# Notes on a strand-and-helix binder for DamX

A tryptophan on one strand of the target is the most distinctive residue of this site, a broad aromatic surface with a lysine close to it in sequence and arginines elsewhere in the patch. The target is the cell division protein DamX from Pseudomonas fluorescens, and the binder is a 75-residue minibinder. Every structure and every effect on binding described here came from a structure prediction model, not from a laboratory test.

Target sequence: MTVAKAAGGSWYAGQPTGNYVVQILGTSSESAAQNFVKEQGGEYRYFKKVLNGKPLYVITYGNFANRDAAVSAIKALPAKVQAGKPWPRTVASVQQELATTR

Starting binder sequence: MSALEIFRRGLRARKNGESELRFRLSKNLTVIVRIFRKTNTYDVIWERGDEIIHYFADVDDEKFLEVLLHHVPPQ

This is the structural model for those sequences.
């Protein structure tokens, strides 16, 4: 099971599709994404995708049962993180993005 | 091209069934808007040269305008 690209992508596949995550930012630098997740801690994770032929690393926060919970969590994030304009999106949307079906 | 003009063009594209728009904001900066009619959502991408410098996925109309106002330089 871990063979199926456990580097972020498989976690999202295992979550209820109706749940929400908060998208924090996207970056072309994997080291920047890794450092961000390491420095911010346990509820942050990232996944890799290819967009327009280029690698892109997308950081998300949390796993929430509904949109209101995700919105409330945004308000509790550090001010520097909130300045990046994080927003809730469904796990289904992330799964579709990873599968390139969106 | 202003943030508001891009926003209005994106709304028109959704009504017209277009799926992608590209706006060259300067010599080295392009905004790409992808439109998803099934969900009434957008992906908004800023490319500087060959790099993606901002990426917003699965945003609704309100968030679409917000990120444009925040990241498209004033004219």
């Amino acid at each position: 099971m871990t063979v199926a690209k456990a580097a972020g992508g498989s976690w999202y596949a295992g979550q209820p599709t109706g749940n929400y995550v908060v998208q924090i930012l996207g970056t072309s630098s994997e080291s920047a994404a890794q450092n961000f997740v390491k420095e911010q801690g346990g509820e942050y994770r990232y996944f890799k995708k290819v967009l327009n032929g280029k690698p892109l690393y997308v950081i998300t926060y949390g796993n929430f049962a509904n949109r209101d919970a995700a919105v409330s969590a945004i308000k509790a994030l550090p001010a520097k993180v909130q300045a990046g304009k994080p927003w809730p999106r469904t796990v289904a949307s992330v799964q579709q993005e990873l599968a390139t079906t969106r | 091209m202003s943030a508001l003009e891009i926003f209005r063009r994106g709304l028109r594209a959704r009504k017209n069934g277009e799926s992608e728009l590209r706006f060259r904001l300067s010599k080295n900066l392009t905004v790409i808007v992808r439109i998803f009619r099934k969900t009434n959502t957008y992906d908004v991408i800023w490319e500087r040269g060959d790099e993606i410098i901002h990426y917003f996925a699965d945003v609704d109309d309100e968030k679409f305008l917000e990120v444009l106002l925040h990241h498209v330089p004033p004219q």

The tryptophan is W87. In the starting model, binder residues F56, A57, V59 and K63 met it, and E66 on helix 2 paired with the target's K85. On the other side of the interface, binder I45, I52 and Y55 covered target L51, while F36 and D43 met target R102. Each variant below was built on the incumbent, the best design so far, and took its place only if its predicted binding was better.

## Strand 4 beside R89 and S93

The first variant, R34W + I45T + D50V + D58G, scored far below the incumbent in predicted binding, and the starting design stayed. D58, on strand 4, had lain against target R89 and S93, with a hydrogen bond to S93. Glycine has no side chain to do either job, a plausible part of the loss. The model gave no reliable placement for the variant, so the four replacements cannot be separated.

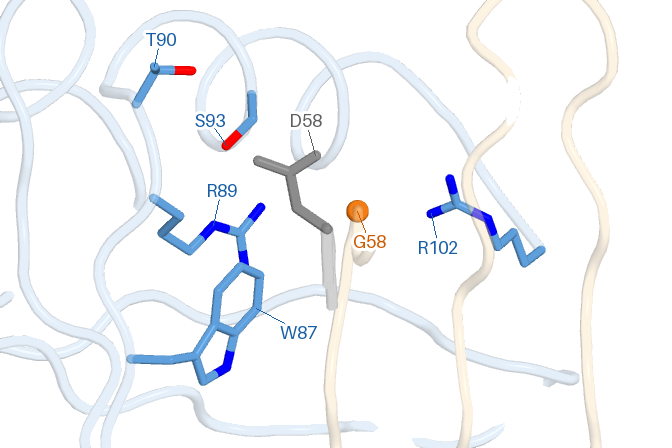
D58G on the binder, with target W87, R89, T90, S93 and R102; the old side chain is gray, the new one orange and the target blue. Throughout, dashed lines are the polar contacts of just the one model drawn; the description keeps to bonds found in a majority of the models.

R22K + I45T + D58N was a poorer predicted binder than the incumbent, which was kept. I45, on strand 3, had rested on target L51, and threonine is more polar than isoleucine, so it probably suits that greasy neighbor less well. Asparagine at 58 is close to aspartate in size but carries no charge. Again the placement was unreliable and the shares of the loss are unknown.

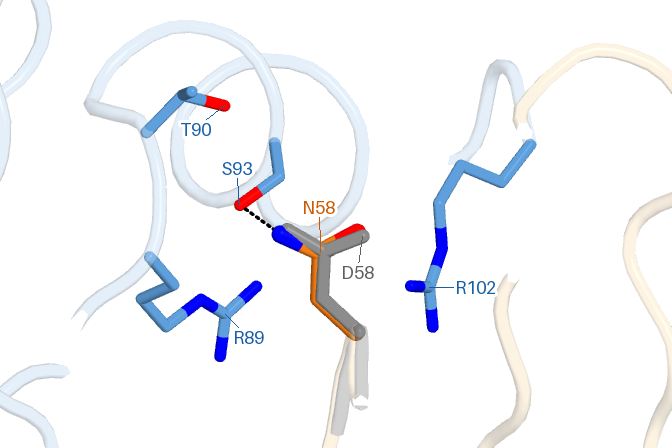
D58N on the binder, with target R89, T90, S93 and R102.

## Strand 2 and helix 2

F36→Q, a single replacement on strand 2, was predicted to bind better and became the incumbent. The contacts do not clearly say why. F36 had lain against target R102, whereas Q36 made no lasting contact, and the D43 salt bridge with R102 went too. In exchange, binder R34 hydrogen-bonded to target N52 and D58 formed a salt bridge with R89.

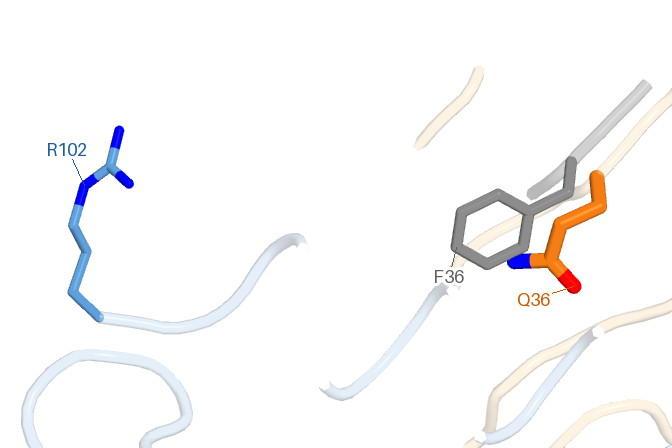
F36Q on the binder, with target R102.

Q36→F + F56→N + H70→Y was expected to hurt binding badly, and the incumbent held. Before the change, Q36 touched nothing steadily, while F56 on strand 4 and H70 on helix 2 both leaned on target K85. No trustworthy pose came back, so the contacts cannot show which replacement was at fault.

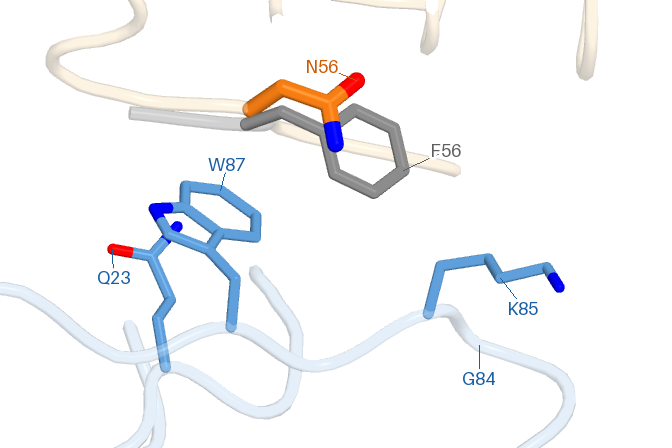
F56N on the binder, with target Q23, G84, K85 and W87.

H70→Y, tried alone, left predicted binding about where it was, and the incumbent was retained. Tyrosine kept the histidine's contact with K85, which may be why so little changed. A salt bridge between binder D43 and target R102 also appeared, without a visible benefit.

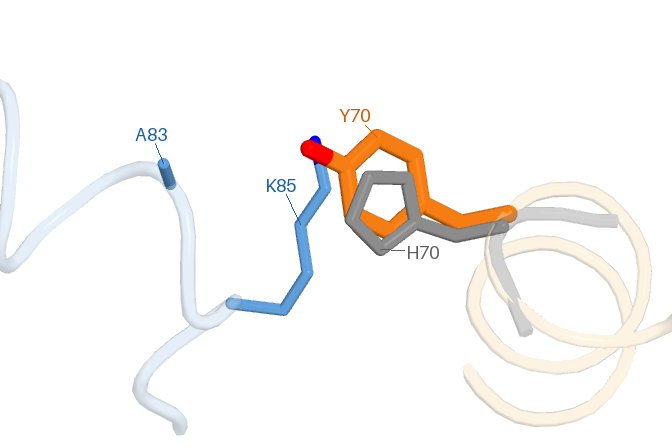
H70Y on the binder, with target A83 and K85.

## Strand 4 along Q23, W87 and E97

R34N + D50E + A57N scored far below the incumbent in predicted binding and was dropped. R34 had hydrogen-bonded to target N52, and A57 sat lightly near Q23, W87 and R89. Asparagine is larger and more polar than alanine, so crowding at 57 is one possible cause. With no dependable pose, it remains a guess.

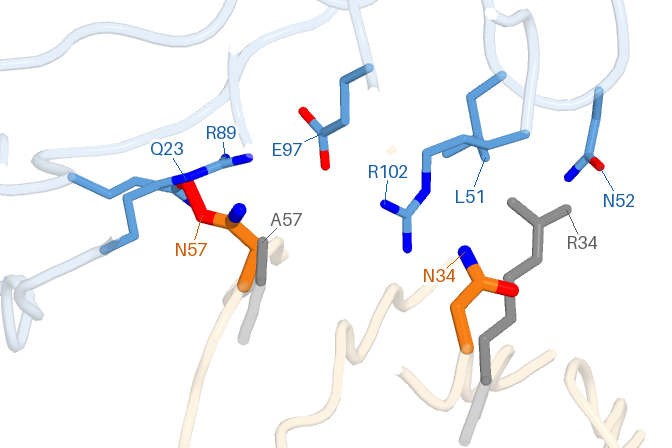
A57N and R34N on the binder, with target Q23, L51, N52, R89, E97 and R102.

R22K + I32V + Y55W + D60Q was predicted to weaken binding greatly, leaving the incumbent in place. Y55, on strand 4, was among the busiest residues: its backbone hydrogen-bonded to target Q23, its ring covered Q23, L56 and V58, and its side chain hydrogen-bonded to E97. Tryptophan is aromatic too, but it lacks tyrosine's hydroxyl, which may have cost the E97 bond. D60 had also been in contact with W87, so the blame may be shared.

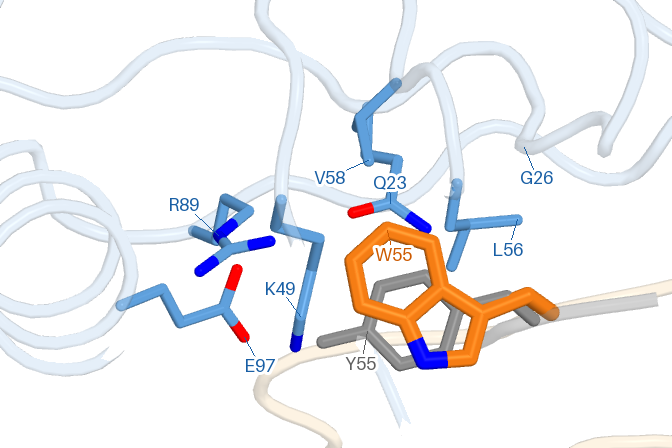
Y55W on the binder, with target Q23, G26, K49, L56, V58, R89 and E97.

V59Y + K63F + E66D was a far poorer predicted binder, and its replacements were discarded. V59 and K63 had both lain against W87, K63 also touched K85, and E66 held K85 in a salt bridge. Aspartate keeps the negative charge of glutamate but is shorter, so it may not have reached the lysine. The model offered no firm pose to test that.

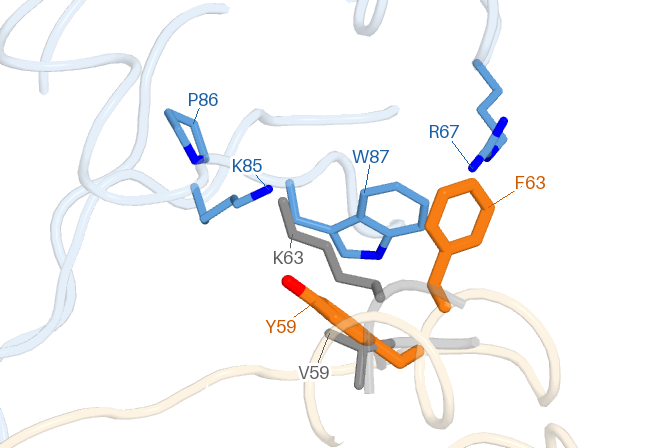
K63F and V59Y on the binder, with target R67, K85, P86 and W87.

I53M + Y55F + E66D also scored far below the incumbent in predicted binding and went no further. Phenylalanine keeps the ring of Y55 but, like tryptophan, has no hydroxyl for E97, a likely contributor. I53 had only grazed target G26, and the shortened acid at 66 was present again, so the effect of Y55F was not isolated.

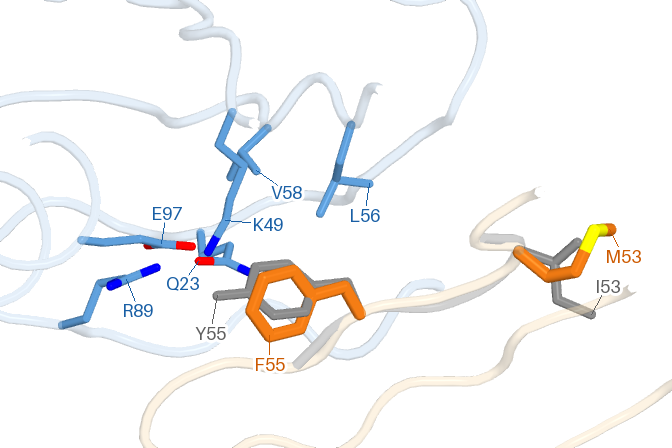
Y55F and I53M, laid onto the earlier design's pose, with target Q23, K49, L56, V58, R89 and E97.

## From R102 across to K85

Q36→F + T41→L + K63→F was predicted to strengthen binding by a wide margin, and all three replacements were carried forward. F36 lay against target R102 once more, and the D43 salt bridge with R102 returned. F63, on helix 2, covered the same K85 and W87 as the lysine had; an aromatic ring probably suits tryptophan better than a charged chain does. L41 touched nothing on the target. The gain belongs to the group, and it came despite like charges drawing close, binder R34 to target K49 and D43 to E97.

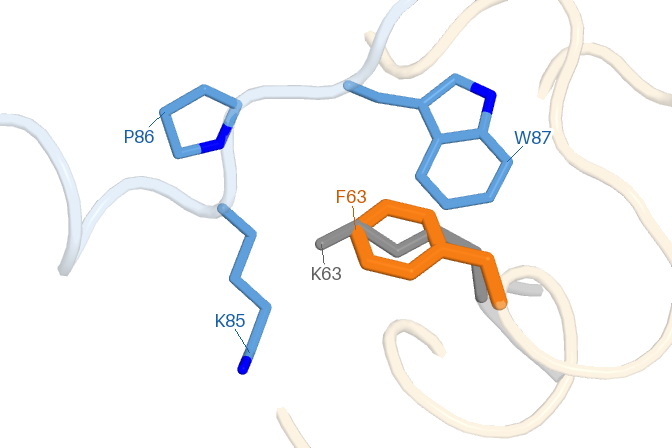
K63F on the binder, with target K85, P86 and W87.

D58→H, made alone, was predicted to bind far worse, so aspartate stayed. D58 now had salt bridges with both R89 and R102, a hydrogen bond to S93 and a backbone hydrogen bond to W87. Histidine lacks the negative charge that matched the two arginines, the likeliest reason for the drop, though the new pose was too uncertain to confirm it.

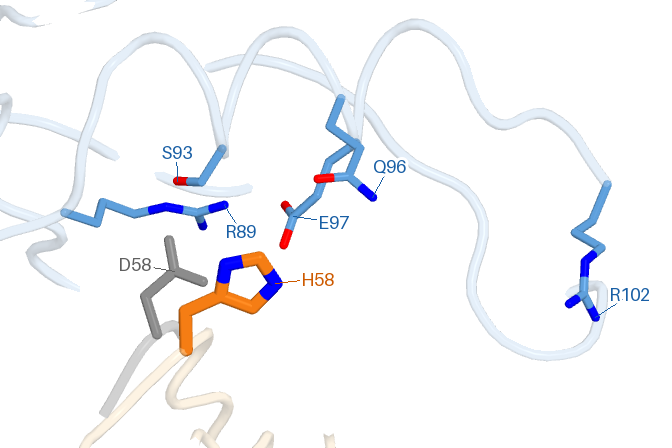
D58H on the binder, with target R89, S93, Q96, E97 and R102.

I32→Y + R34→I + F56→N + H70→Y was a better predicted binder, and all four replacements joined the incumbent. Y32, on strand 2, now covered target L51. I34 took a positive charge away from K49, which may have eased a repulsion. N56 kept only the light contacts of the phenylalanine, while the side chain of Y70 hydrogen-bonded to the backbone of A83 and still rested on K85. Some contacts were given up, including the hydrogen bonds from R22 and E47 to N52, and no single replacement can claim the gain.

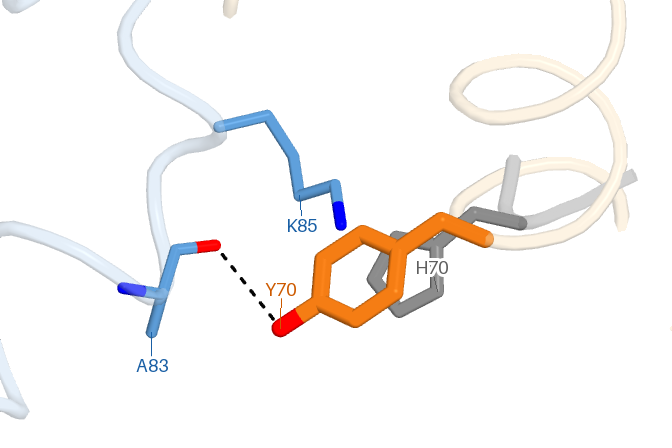
H70Y on the binder, with target A83 and K85.

Y32L + D43Q + V67L was predicted to weaken binding greatly, and the incumbent was unchanged. This time the model showed what altered. L32 lost the contact with L51, and Q43 hydrogen-bonded to E97 but gave up the salt bridge with R102, as expected of a neutral side chain. D58 lost its own bridge to R102, and V59 and D60 came away from W87. The damage was spread too widely to pin on one position.

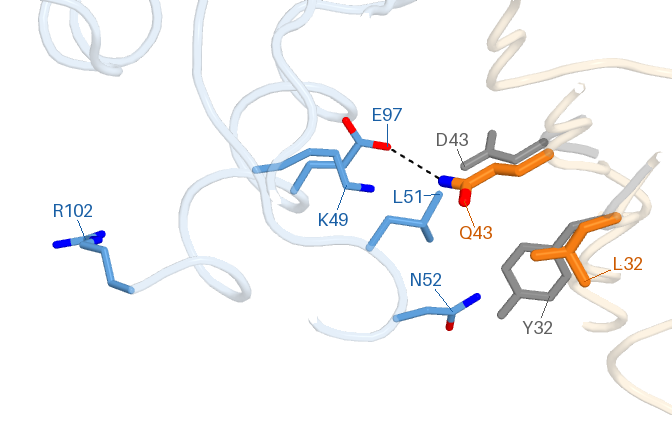
D43Q and Y32L on the binder, with target K49, L51, N52, E97 and R102.

Y32I + F36H + F63K + Y70H landed far below the incumbent in predicted binding and was set aside. Three of the four rings gave way to side chains that were not aromatic or, at 36, to a smaller ring, while Y70 reverted to histidine. F63K also put a positive charge back beside K85, which may have hurt. The pose was not dependable, and the four effects stayed tangled.

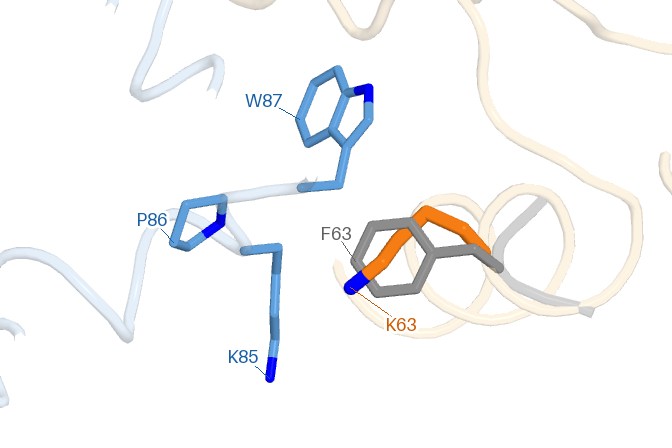
F63K on the binder, with target K85, P86 and W87.

## R102, E97 and W87 again

F36→V, on its own, was expected to hurt binding severely, and phenylalanine was kept. Valine is smaller and has no ring, and it made no steady contact with R102, so lost coverage of the arginine is a reasonable explanation. The D43 salt bridge with R102 and the Y32 contact with L51 vanished as well, although neither residue had been altered.

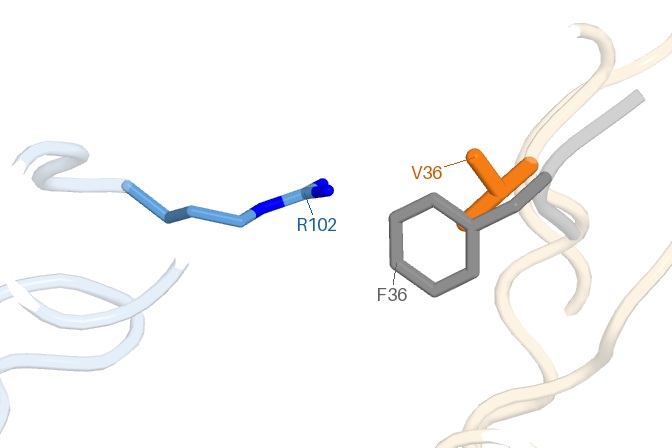
F36V on the binder, with target R102.

F36Q + D43Q + E51L + D58H was a far worse predicted binder than the incumbent, which stood. It removed both acids that had paired with R102, and that loss of negative charge probably mattered. E51 had made only slight contact with target S28. Glutamine at 36, which had ranked above phenylalanine in the starting background, was here part of a losing group.

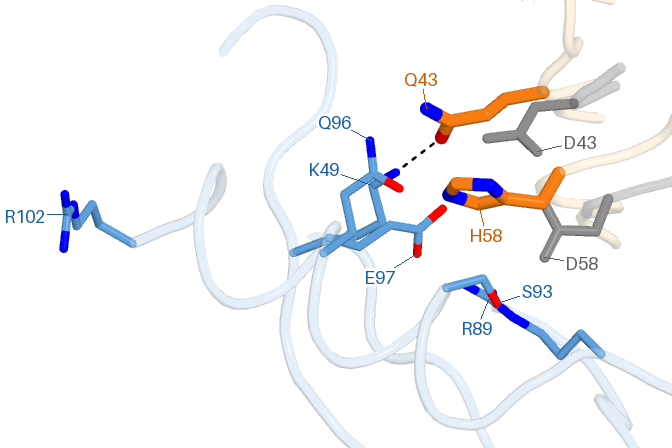
D58H and D43Q on the binder, with target K49, R89, S93, Q96, E97 and R102.

I52V + Y55F + D58F + F63E was predicted to bind far worse, and none of it was carried on. It altered four contact residues at once: I52 on target L56, Y55 at Q23 and E97, D58 at the arginines, and F63 on K85 and W87. Phenylalanine at 58 cannot supply the charge that R89 and R102 had faced, one likely cause among several.

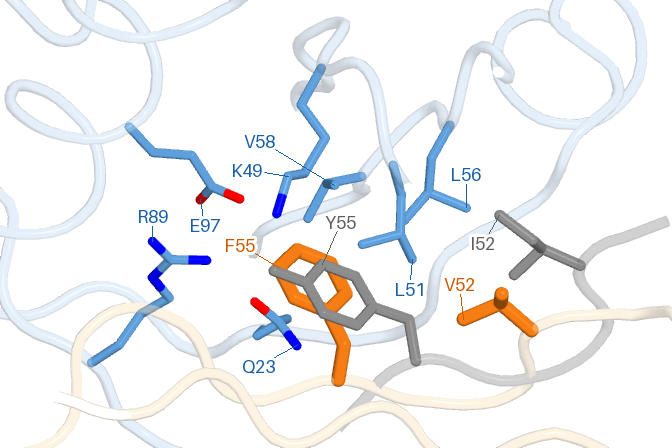
Y55F and I52V on the binder, with target Q23, K49, L51, L56, V58, R89 and E97.

F36H + N56F + F63K + Y70H fell far short of the incumbent in predicted binding. Lysine at 63 again replaced a ring that had covered W87 and sat near K85, a poor exchange on charge grounds. N56 had made only light contacts, so the contacts say little about the return of phenylalanine there, and no reliable pose helped to divide the loss.

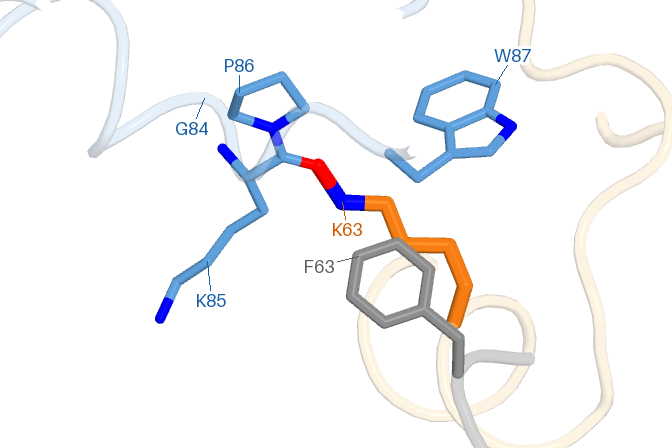
F63K on the binder, with target G84, K85, P86 and W87.

V59→F, a lone replacement on strand 4, was predicted to weaken binding greatly, so valine remained. V59 had rested directly on W87. Phenylalanine is much bulkier, and there may be no room for it, though the model's uncertain pose leaves that unproven.

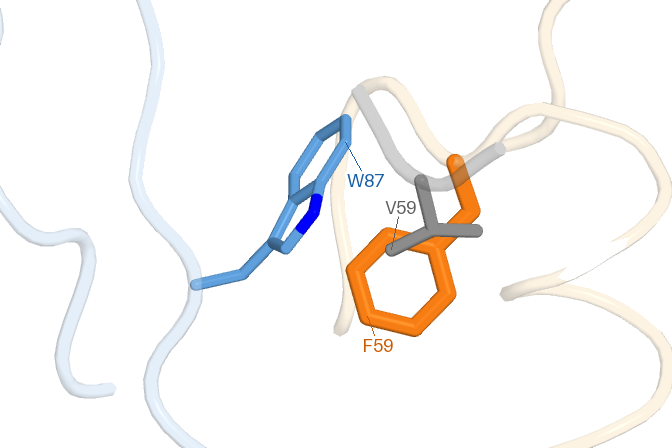
V59F on the binder, with target W87.

## The assembled interface

The overall best was the incumbent formed by I32Y + R34I + F56N + H70Y on top of T41L + K63F, with the original F36 restored. It is predicted to bind far better than the starting design, with a confidently modelled interface.

Best binder sequence: MSALEIFRRGLRARKNGESELRFRLSKNLTVYVIIFRKTNLYDVIWERGDEIIHYNADVDDEFFLEVLLYHVPPQ

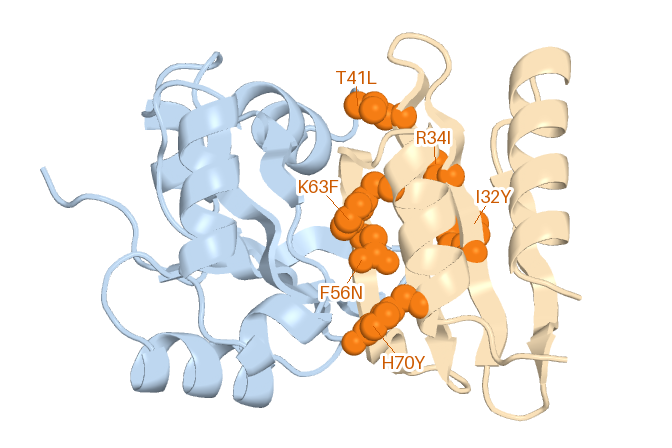
The whole complex, with the target pale blue, the binder pale orange and the side chains that differ from the start shown as orange spheres.

## What this target wants from a binder

The predictions favor negative charge facing R89 and R102. D58 is the clearest case: histidine alone was strongly unfavorable, and glycine, asparagine and phenylalanine appeared only in losing groups. D43 is also worth keeping, though glutamine there was never tested alone.

Next to R102, the predictions favor phenylalanine at 36 in the best design, where valine alone lost heavily. That preference depends on the surroundings, since glutamine did better in the starting design.

W87 seems to want a compact V59 and, from helix 2, an aromatic F63. Phenylalanine alone at 59 was costly. F63 is less certain, having appeared in both a winning and a losing group. Near K85, E66 offers a matching charge, and its shortening to aspartate occurred only in losing groups. Y70 fits as well, but made no difference by itself.

For the greasy patch of L51, L56 and V58, the predictions favor I45, I52, Y32 and Y55, with the hydroxyl of Y55 also serving E97. Support here comes only from grouped replacements. What to avoid is a lost acid opposite the arginines, extra bulk at 59 and, more tentatively, a positive charge beside K85 or K49.